User: The target is a bacterial four helix bundle protein: MGKQYTDLDVWKNSRSLANKIYEITKGFPKEEIFGLTSQMRRAGVSIPSNIAEGCGRQYSKDAIQFFFVARGSLYELETQLYIASDQGYISIDEITKCLEEVTKCKQLINGFIIYYKSLKARTTNND

The starting minibinder is: MKMTRSEIFEFASVMQRAYYLVRRYLETGGKEVSAEEVKKILAKVKELAEKYGLDAEQLIKELF

In silico complex, binder last:
Amino acid sequence: MGKQYTDLDVWKNSRSLANKIYEITKGFPKEEIFGLTSQMRRAGVSIPSNIAEGCGRQYSKDAIQFFFVARGSLYELETQLYIASDQGYISIDEITKCLEEVTKCKQLINGFIIYYKSLKARTTNND
Amino acid sequence: MKMTRSEIFEFASVMQRAYYLVRRYLETGGKEVSAEEVKKILAKVKELAEKYGLDAEQLIKELF
Repeated sequence: MGKQYTDLDVWKNSRSLANKIYEITKGFPKEEIFGLTSQMRRAGVSIPSNIAEGCGRQYSKDAIQFFFVARGSLYELETQLYIASDQGYISIDEITKCLEEVTKCKQLINGFIIYYKSLKARTTNND
Repeated sequence: MKMTRSEIFEFASVMQRAYYLVRRYLETGGKEVSAEEVKKILAKVKELAEKYGLDAEQLIKELF
């Protein structure tokens, strides 16, 4: 009964965030289908996808690159949420709740990255 | 020591939670996360780091 990557809070929370982005973007204007709607959904899905892909890598040095991409997608999505709010597509209450989830995911991924850097350093410095 | 994939993920789970709890403690002045909760998770980080040959002091330093 070993722990799987699907048990990790960072993966679960980023999956939940991606689902929330799909829900919130359903209300966006139709002209955004190939604009902000599609971009935000892609960024949202990218976060848990890159976490999963990194977890599948044999070497910590390879894994961590995917975690950097996931963190980058969190910042991309955060920016897109502000833009959506500026356009009036989402309310102040909606963006506040989404940003809380983004912040939680950032903090979880940062702890994950610290850990994988330590794993990488151990194999590099191991006698 | 060589870690199984499950052990890697168990420690990763502790590290992601440790970072989250430390940052929330610092950012809210202890209003959402108590000092006791922080002490417990840092002790767990230290325990696992010692078990698996990682630098506990460096890991804990990076959380702050």

Where do they meet?

Advisor: The binder's first helix lies along the target helix running from Lys104 to Arg122, and also reaches the target's N-terminal stretch and Cys55. The structures and binding effects discussed here are computed predictions, not measurements.

User: Does Arg23Tyr in the binder strengthen or weaken the complex?

Advisor: It is predicted to do neither. Arg23, in the first helix, rests against the target's Gln107. Tyrosine keeps that contact and adds Thr103, while binder Glu27 loses its hydrogen bond to Gln107. The starting design stays.

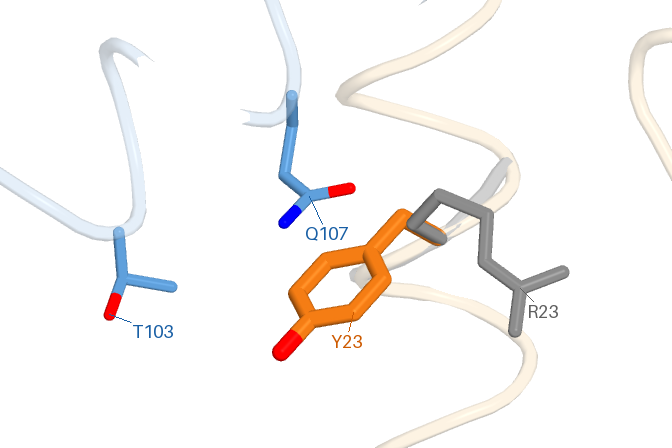
Arg23Tyr beside target Thr103 and Gln107, with the old side chain gray, the new one orange and target residues blue. Only one of the repeated predictions is pictured each time, with dashes for its possible hydrogen bonds; the text follows the consensus of the predictions, so the two can differ.

User: Which binds more strongly, Ile8Phe + Gln16Asn + Arg23Ala or the starting design?

Advisor: The starting design, by prediction. In the first helix, Phe8 extends from the target's Tyr115 to Tyr116 and Leu119, the shorter Asn16 gives up Asp9, and Ala23 still meets Gln107. Binder Met15 and Leu54 lose their packing on Ile114 and Tyr115, respectively. No single replacement can be blamed.

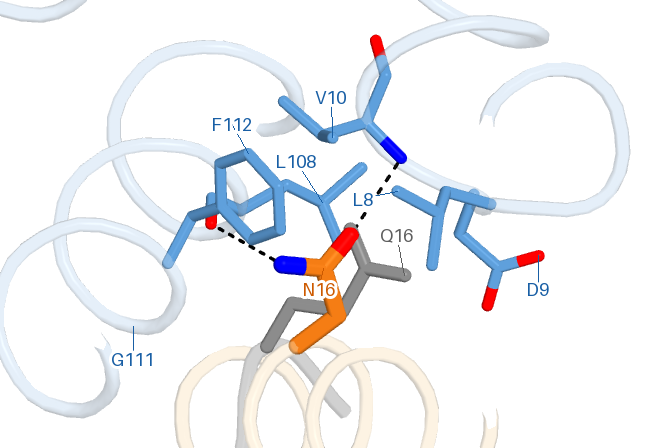
Gln16Asn with target Asp9, Val10 and Leu108.

User: Would Glu62Arg bind less well?

Advisor: No, about as well in the model, so it is not kept. Either side chain lies against the target's Ile114 from the third helix, suggesting that charge matters little here.

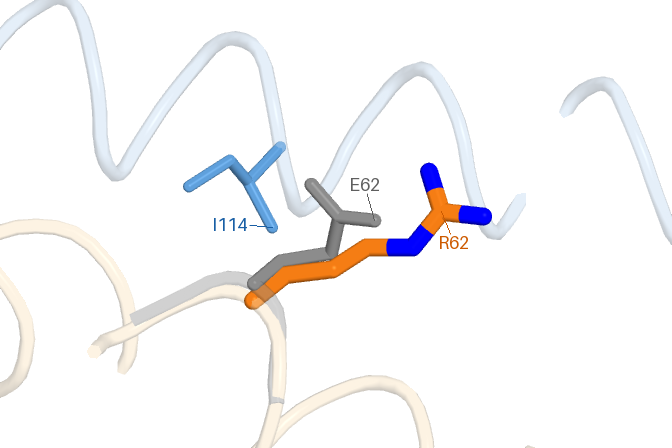
Glu62Arg beside target Ile114.

User: Does Ile8Met strengthen or weaken the complex?

Advisor: Neither, as modelled, and Ile8 stays. Methionine loses the packing on the target's Tyr115 but keeps the backbone hydrogen bond to it.

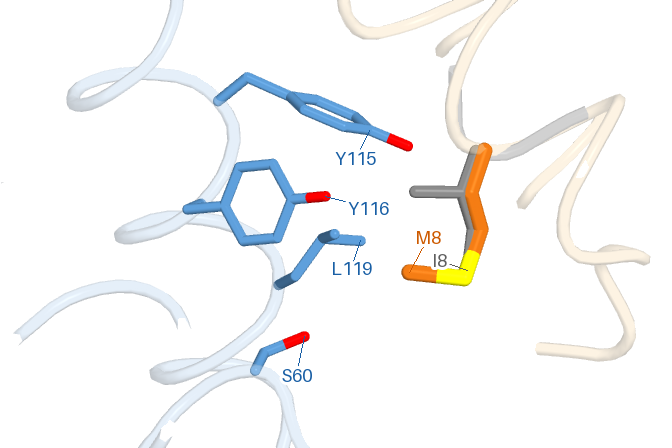
Ile8Met with target Tyr115, Tyr116 and Leu119.

User: How does Phe9Asn rank against the best design so far?

Advisor: Its predicted binding is far weaker. Phe9, in the first helix, nestles among the target's Lys3, Gln4, Tyr5, Leu8 and Cys55. With asparagine, the model finds no reliable placement for the binder. A small polar group probably cannot replace that hydrophobic packing.

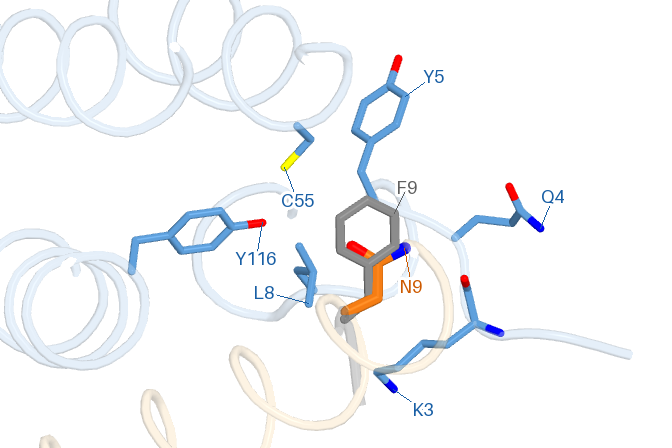
Phe9Asn overlaid on the earlier pose, near target Tyr5, Leu8 and Cys55.

User: Would Ala12Leu + Tyr19Trp + Tyr20Lys bind less well?

Advisor: Yes, far less well by prediction, with no dependable pose. Along the first helix, Ala12 normally meets the target's Phe112 and Tyr115, Tyr19 covers Gln107 to Ile114, and Tyr20 meets Lys104 and Gln107. Crowding at 12 or 19, or lysine facing lysine, could be responsible.

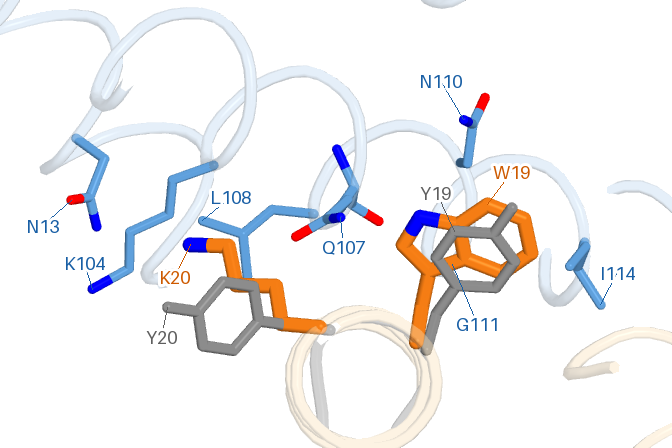
Tyr19Trp + Tyr20Lys overlaid on the earlier pose, near target Lys104, Gln107 and Ile114.

User: Does Phe9His strengthen or weaken the complex?

Advisor: It is expected to weaken it. Of phenylalanine's partners on the target, histidine retains only Lys3. A ring alone seems insufficient when it is this polar.

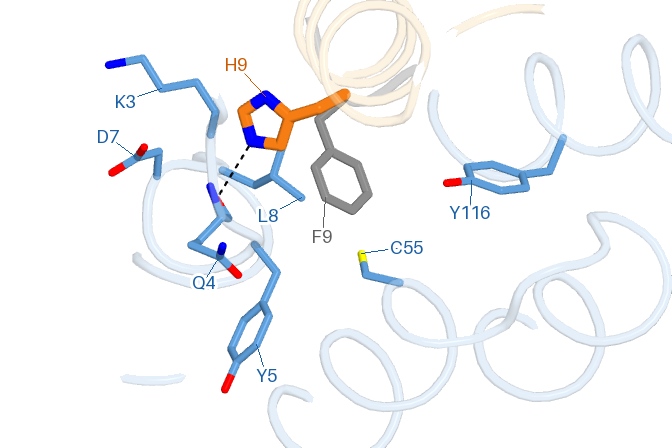
Phe9His with target Lys3, Tyr5, Leu8 and Cys55.

User: Which binds more strongly, Ser6Ala + Phe9Gly + Glu62Asn or the best design so far?

Advisor: The best design so far, by a wide predicted margin. The mutant's placement is uncertain. Alanine lacks the hydroxyl of Ser6, a residue that hydrogen-bonds to the target's Lys3 backbone, and glycine removes the ring at 9. Earlier mutants make position 9 a likelier cause than 62, though none is isolated here.

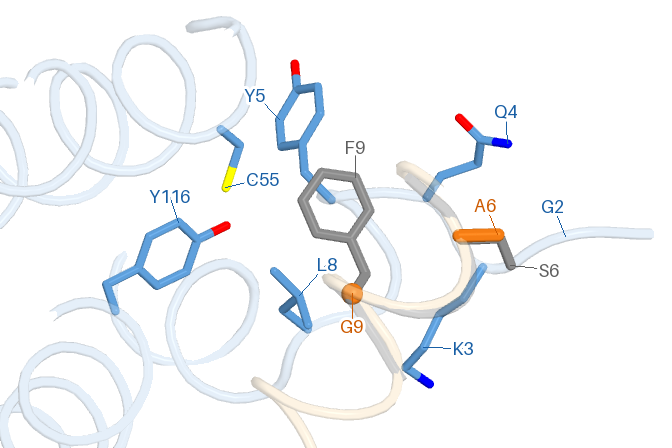
Ser6Ala + Phe9Gly overlaid on the earlier pose, near target Gly2, Lys3 and Cys55.

User: Would Phe9Leu bind less well?

Advisor: No, it is predicted to bind better, and becomes the best design so far. Leucine keeps the target's Lys3, Gln4 and Cys55 but loses Tyr5 and Leu8. Binder Ile8 gains Tyr116 and Leu54 gains Ser118, while Arg5 and Ser13 lose contacts. A compact hydrophobic side chain may let the helix settle more comfortably.

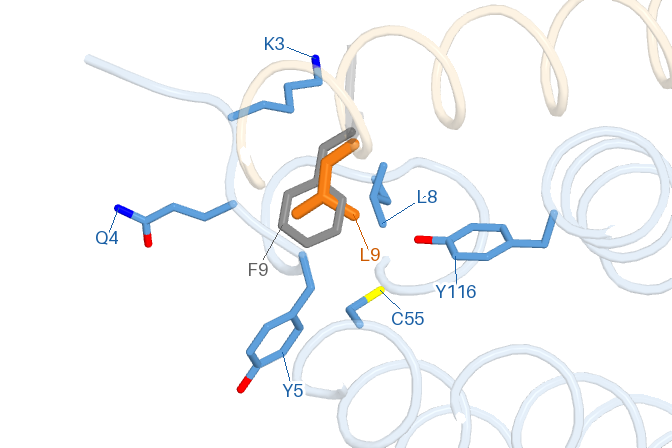
Phe9Leu with target Lys3, Gln4 and Cys55.

User: Does Gln16Gly strengthen or weaken the complex?

Advisor: It strengthens the modelled complex and is carried forward. Gln16 lies against the target's Asp9, Val10, Leu108 and Phe112, hydrogen-bonding to the Val10 backbone. Glycine only grazes the target helix, while binder Leu9 now reaches the target's Leu8 and a few other contacts lapse. Glycine usually destabilizes helices, so relief of crowding may be what pays here.

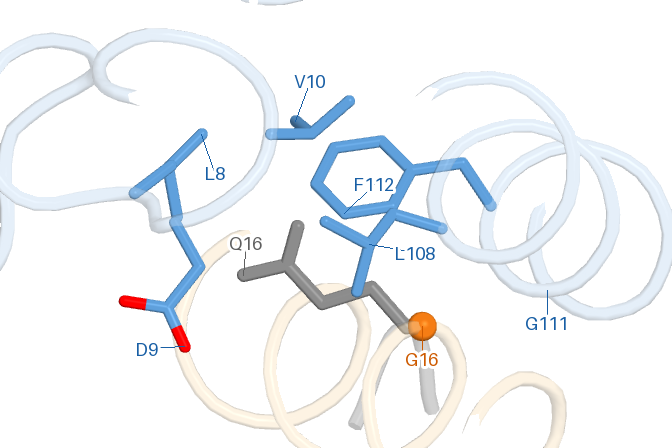
Gln16Gly with target Val10, Leu108, Gly111 and Phe112.

User: How does Ile8Gln + Arg24Met + Leu59Val rank against the best design so far?

Advisor: It comes out weaker in predicted binding. Gln8 loses the packing on the target's Tyr116 and the hydrogen bond to Tyr115. Positions 24 and 59 make little or no contact before or after. Binder Glu10 gains a salt bridge to Lys3, but Leu54 leaves Tyr115. Polarity at 8 is a plausible, unproven cause.

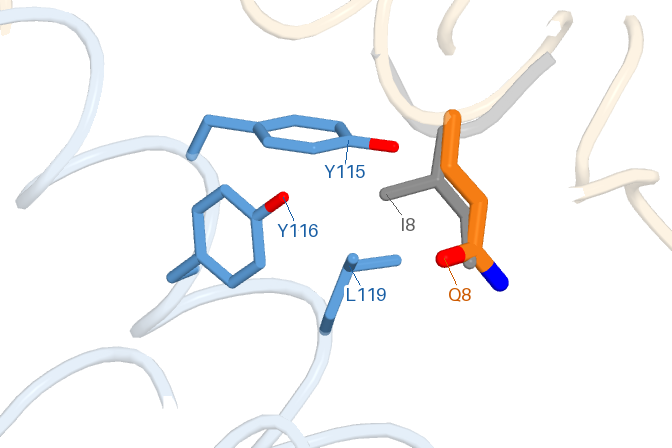
Ile8Gln with target Tyr115, Tyr116 and Leu119.

User: Would Glu62Asp bind less well?

Advisor: No, the prediction is about level, so Glu62 stays for now. The shorter acid still reaches the target's Ile114, and binder Ile8 regains its packing on Tyr115.

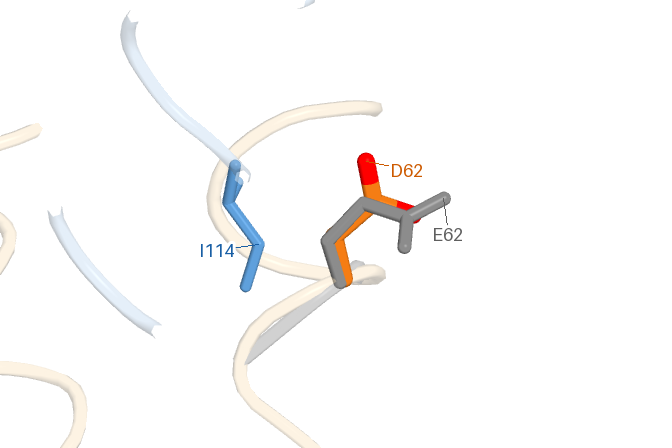
Glu62Asp beside target Ile114.

User: Does Glu7Asp + Ile8Phe + Gly16Glu strengthen or weaken the complex?

Advisor: It weakens it greatly in the model. Asp7 loses a faint contact with the target's Tyr115, while Phe8 spreads onto the target's Tyr59, Tyr115 and Leu119. Glu16 makes new hydrogen bonds to the target's backbone but brings its negative charge close to Asp9. Repulsion and crowding could explain the drop, although Phe8 also appears in an earlier weaker mutant.

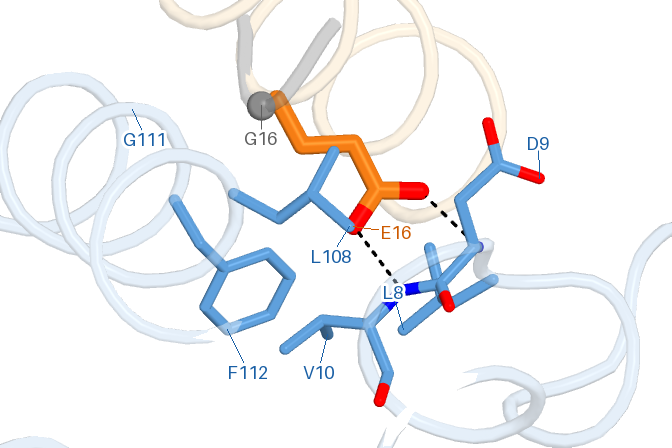
Gly16Glu with target Asp9, Val10 and Leu108.

User: Which binds more strongly, Ile8Val or the best design so far?

Advisor: Neither; they look equivalent in the prediction, and Ile8 remains. Valine keeps the backbone hydrogen bond and touches the target's Tyr115 as well as Tyr116, so a smaller aliphatic group seems sufficient.

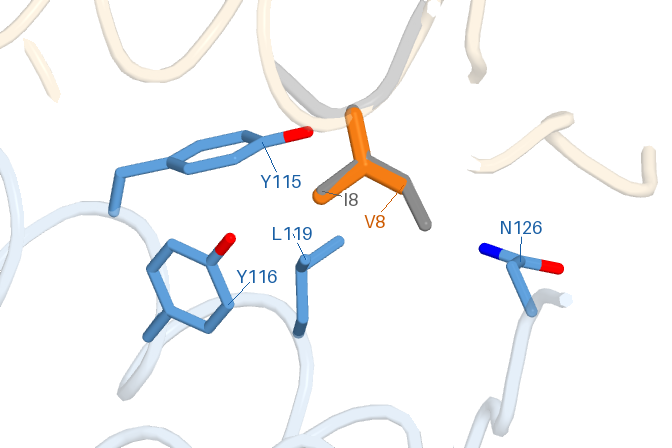
Ile8Val with target Tyr115 and Tyr116.

User: Would Met3Glu + Tyr20Leu + Glu62Asp bind less well?

Advisor: No, it is expected to bind better, and all three are kept. Met3, in the opening loop, hardly reaches the target, whereas Glu3 forms a salt bridge with its Arg122. Leu20 keeps the target's Lys104 and Gln107 and adds hydrophobic Leu108. Asp62 stays on Ile114. Binder Ile8, Met15 and Leu59 gain packing, though Ile8's hydrogen bond and a salt bridge from Arg17 go. Since Glu62Asp alone is neutral, the gain probably involves one or both of the others.

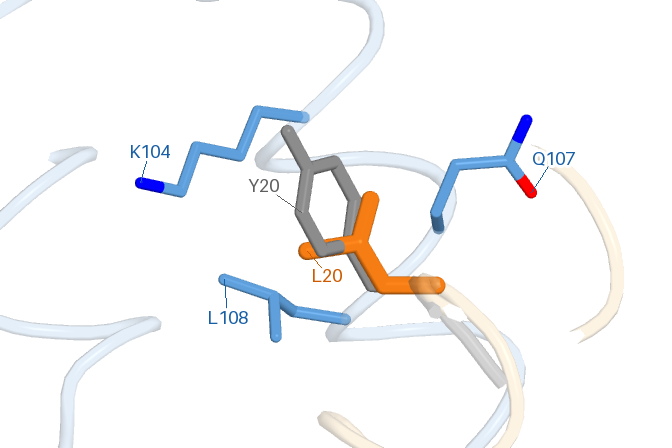
Tyr20Leu with target Lys104, Gln107 and Leu108.

User: Does Leu59Tyr strengthen or weaken the complex?

Advisor: The prediction is that it weakens it. Leu59, in the third helix, sits on the target's Ile114 and Ser118. Tyrosine trades Ile114 for Tyr115 and hydrogen-bonds to Ser118, but binder Leu54 loses Tyr115 and Tyr52 loses its backbone bond to Arg122. The larger ring may displace its neighbors.

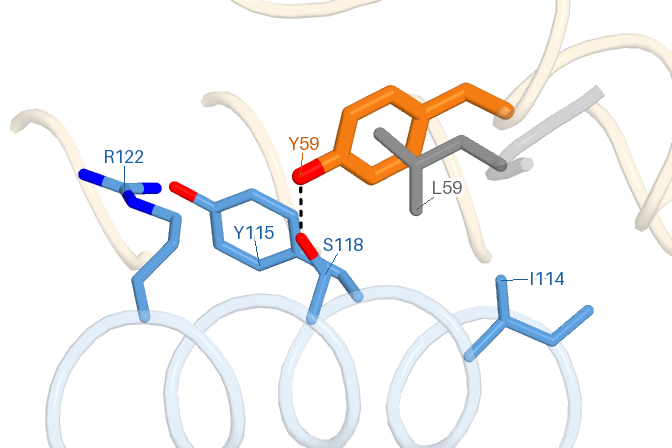
Leu59Tyr with target Ile114, Tyr115, Ser118 and Arg122.

User: How does Arg5Glu rank against the best design so far?

Advisor: Their predicted binding looks equivalent, so Arg5 stays. From the start of the first helix, arginine hydrogen-bonds to the backbone of the target's Cys55 and Arg57. Glutamate merely brushes Cys55, while binder Leu9 gains the target's Tyr5. The contacts do not explain why the lost bonds cost so little.

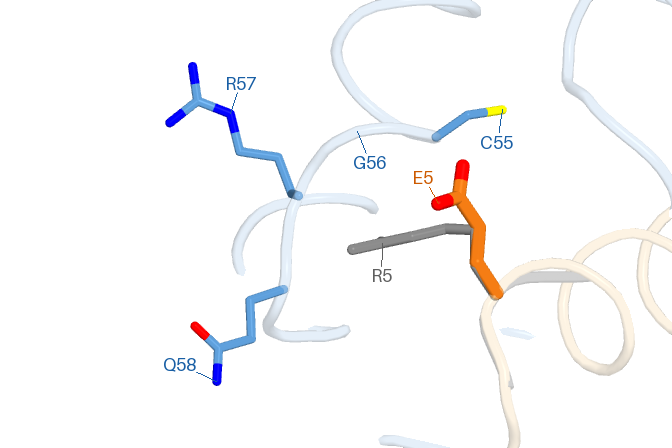
Arg5Glu with target Cys55, Gly56 and Arg57.

User: Which design is best overall?

Advisor: The one carrying Met3Glu + Phe9Leu + Gln16Gly + Tyr20Leu + Glu62Asp. It has a confidently modelled interface and is predicted to bind far better than the start.

Its sequence is: MKETRSEILEFASVMGRAYLLVRRYLETGGKEVSAEEVKKILAKVKELAEKYGLDAEQLIKDLF

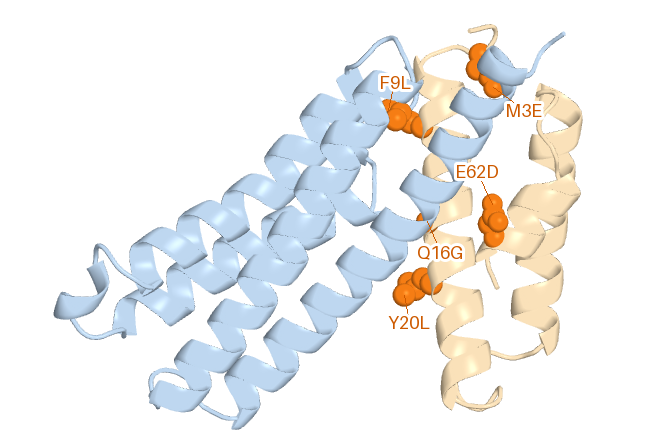
The final complex, with the target pale blue, the binder pale orange and changed side chains as orange spheres.

User: What does this target want from a binder?

Advisor: The predictions favor a largely hydrophobic helix face. Binder position 9 does best with leucine against the target's Lys3, Gln4, Leu8 and Cys55, and position 16 with glycine opposite Leu108 to Phe112. Position 8 accepts isoleucine, valine or methionine near Tyr115. Binder Ala12, Met15, Tyr19, Leu54 and Leu59 complete the packing on the target helix, though their individual contributions are less clear. Leucine at 20 and an acid at 3, facing the target's Arg122, are favored as a combination. Positions 5, 23 and 62 tolerate the single replacements tried.

The predictions argue against polar residues at 9 and tyrosine at 59. Less certainly, because the evidence comes from combined replacements, they also disfavor glycine at 9, phenylalanine or glutamine at 8, extra bulk at 12 and 19, and an acid at 16 beside the target's Asp9.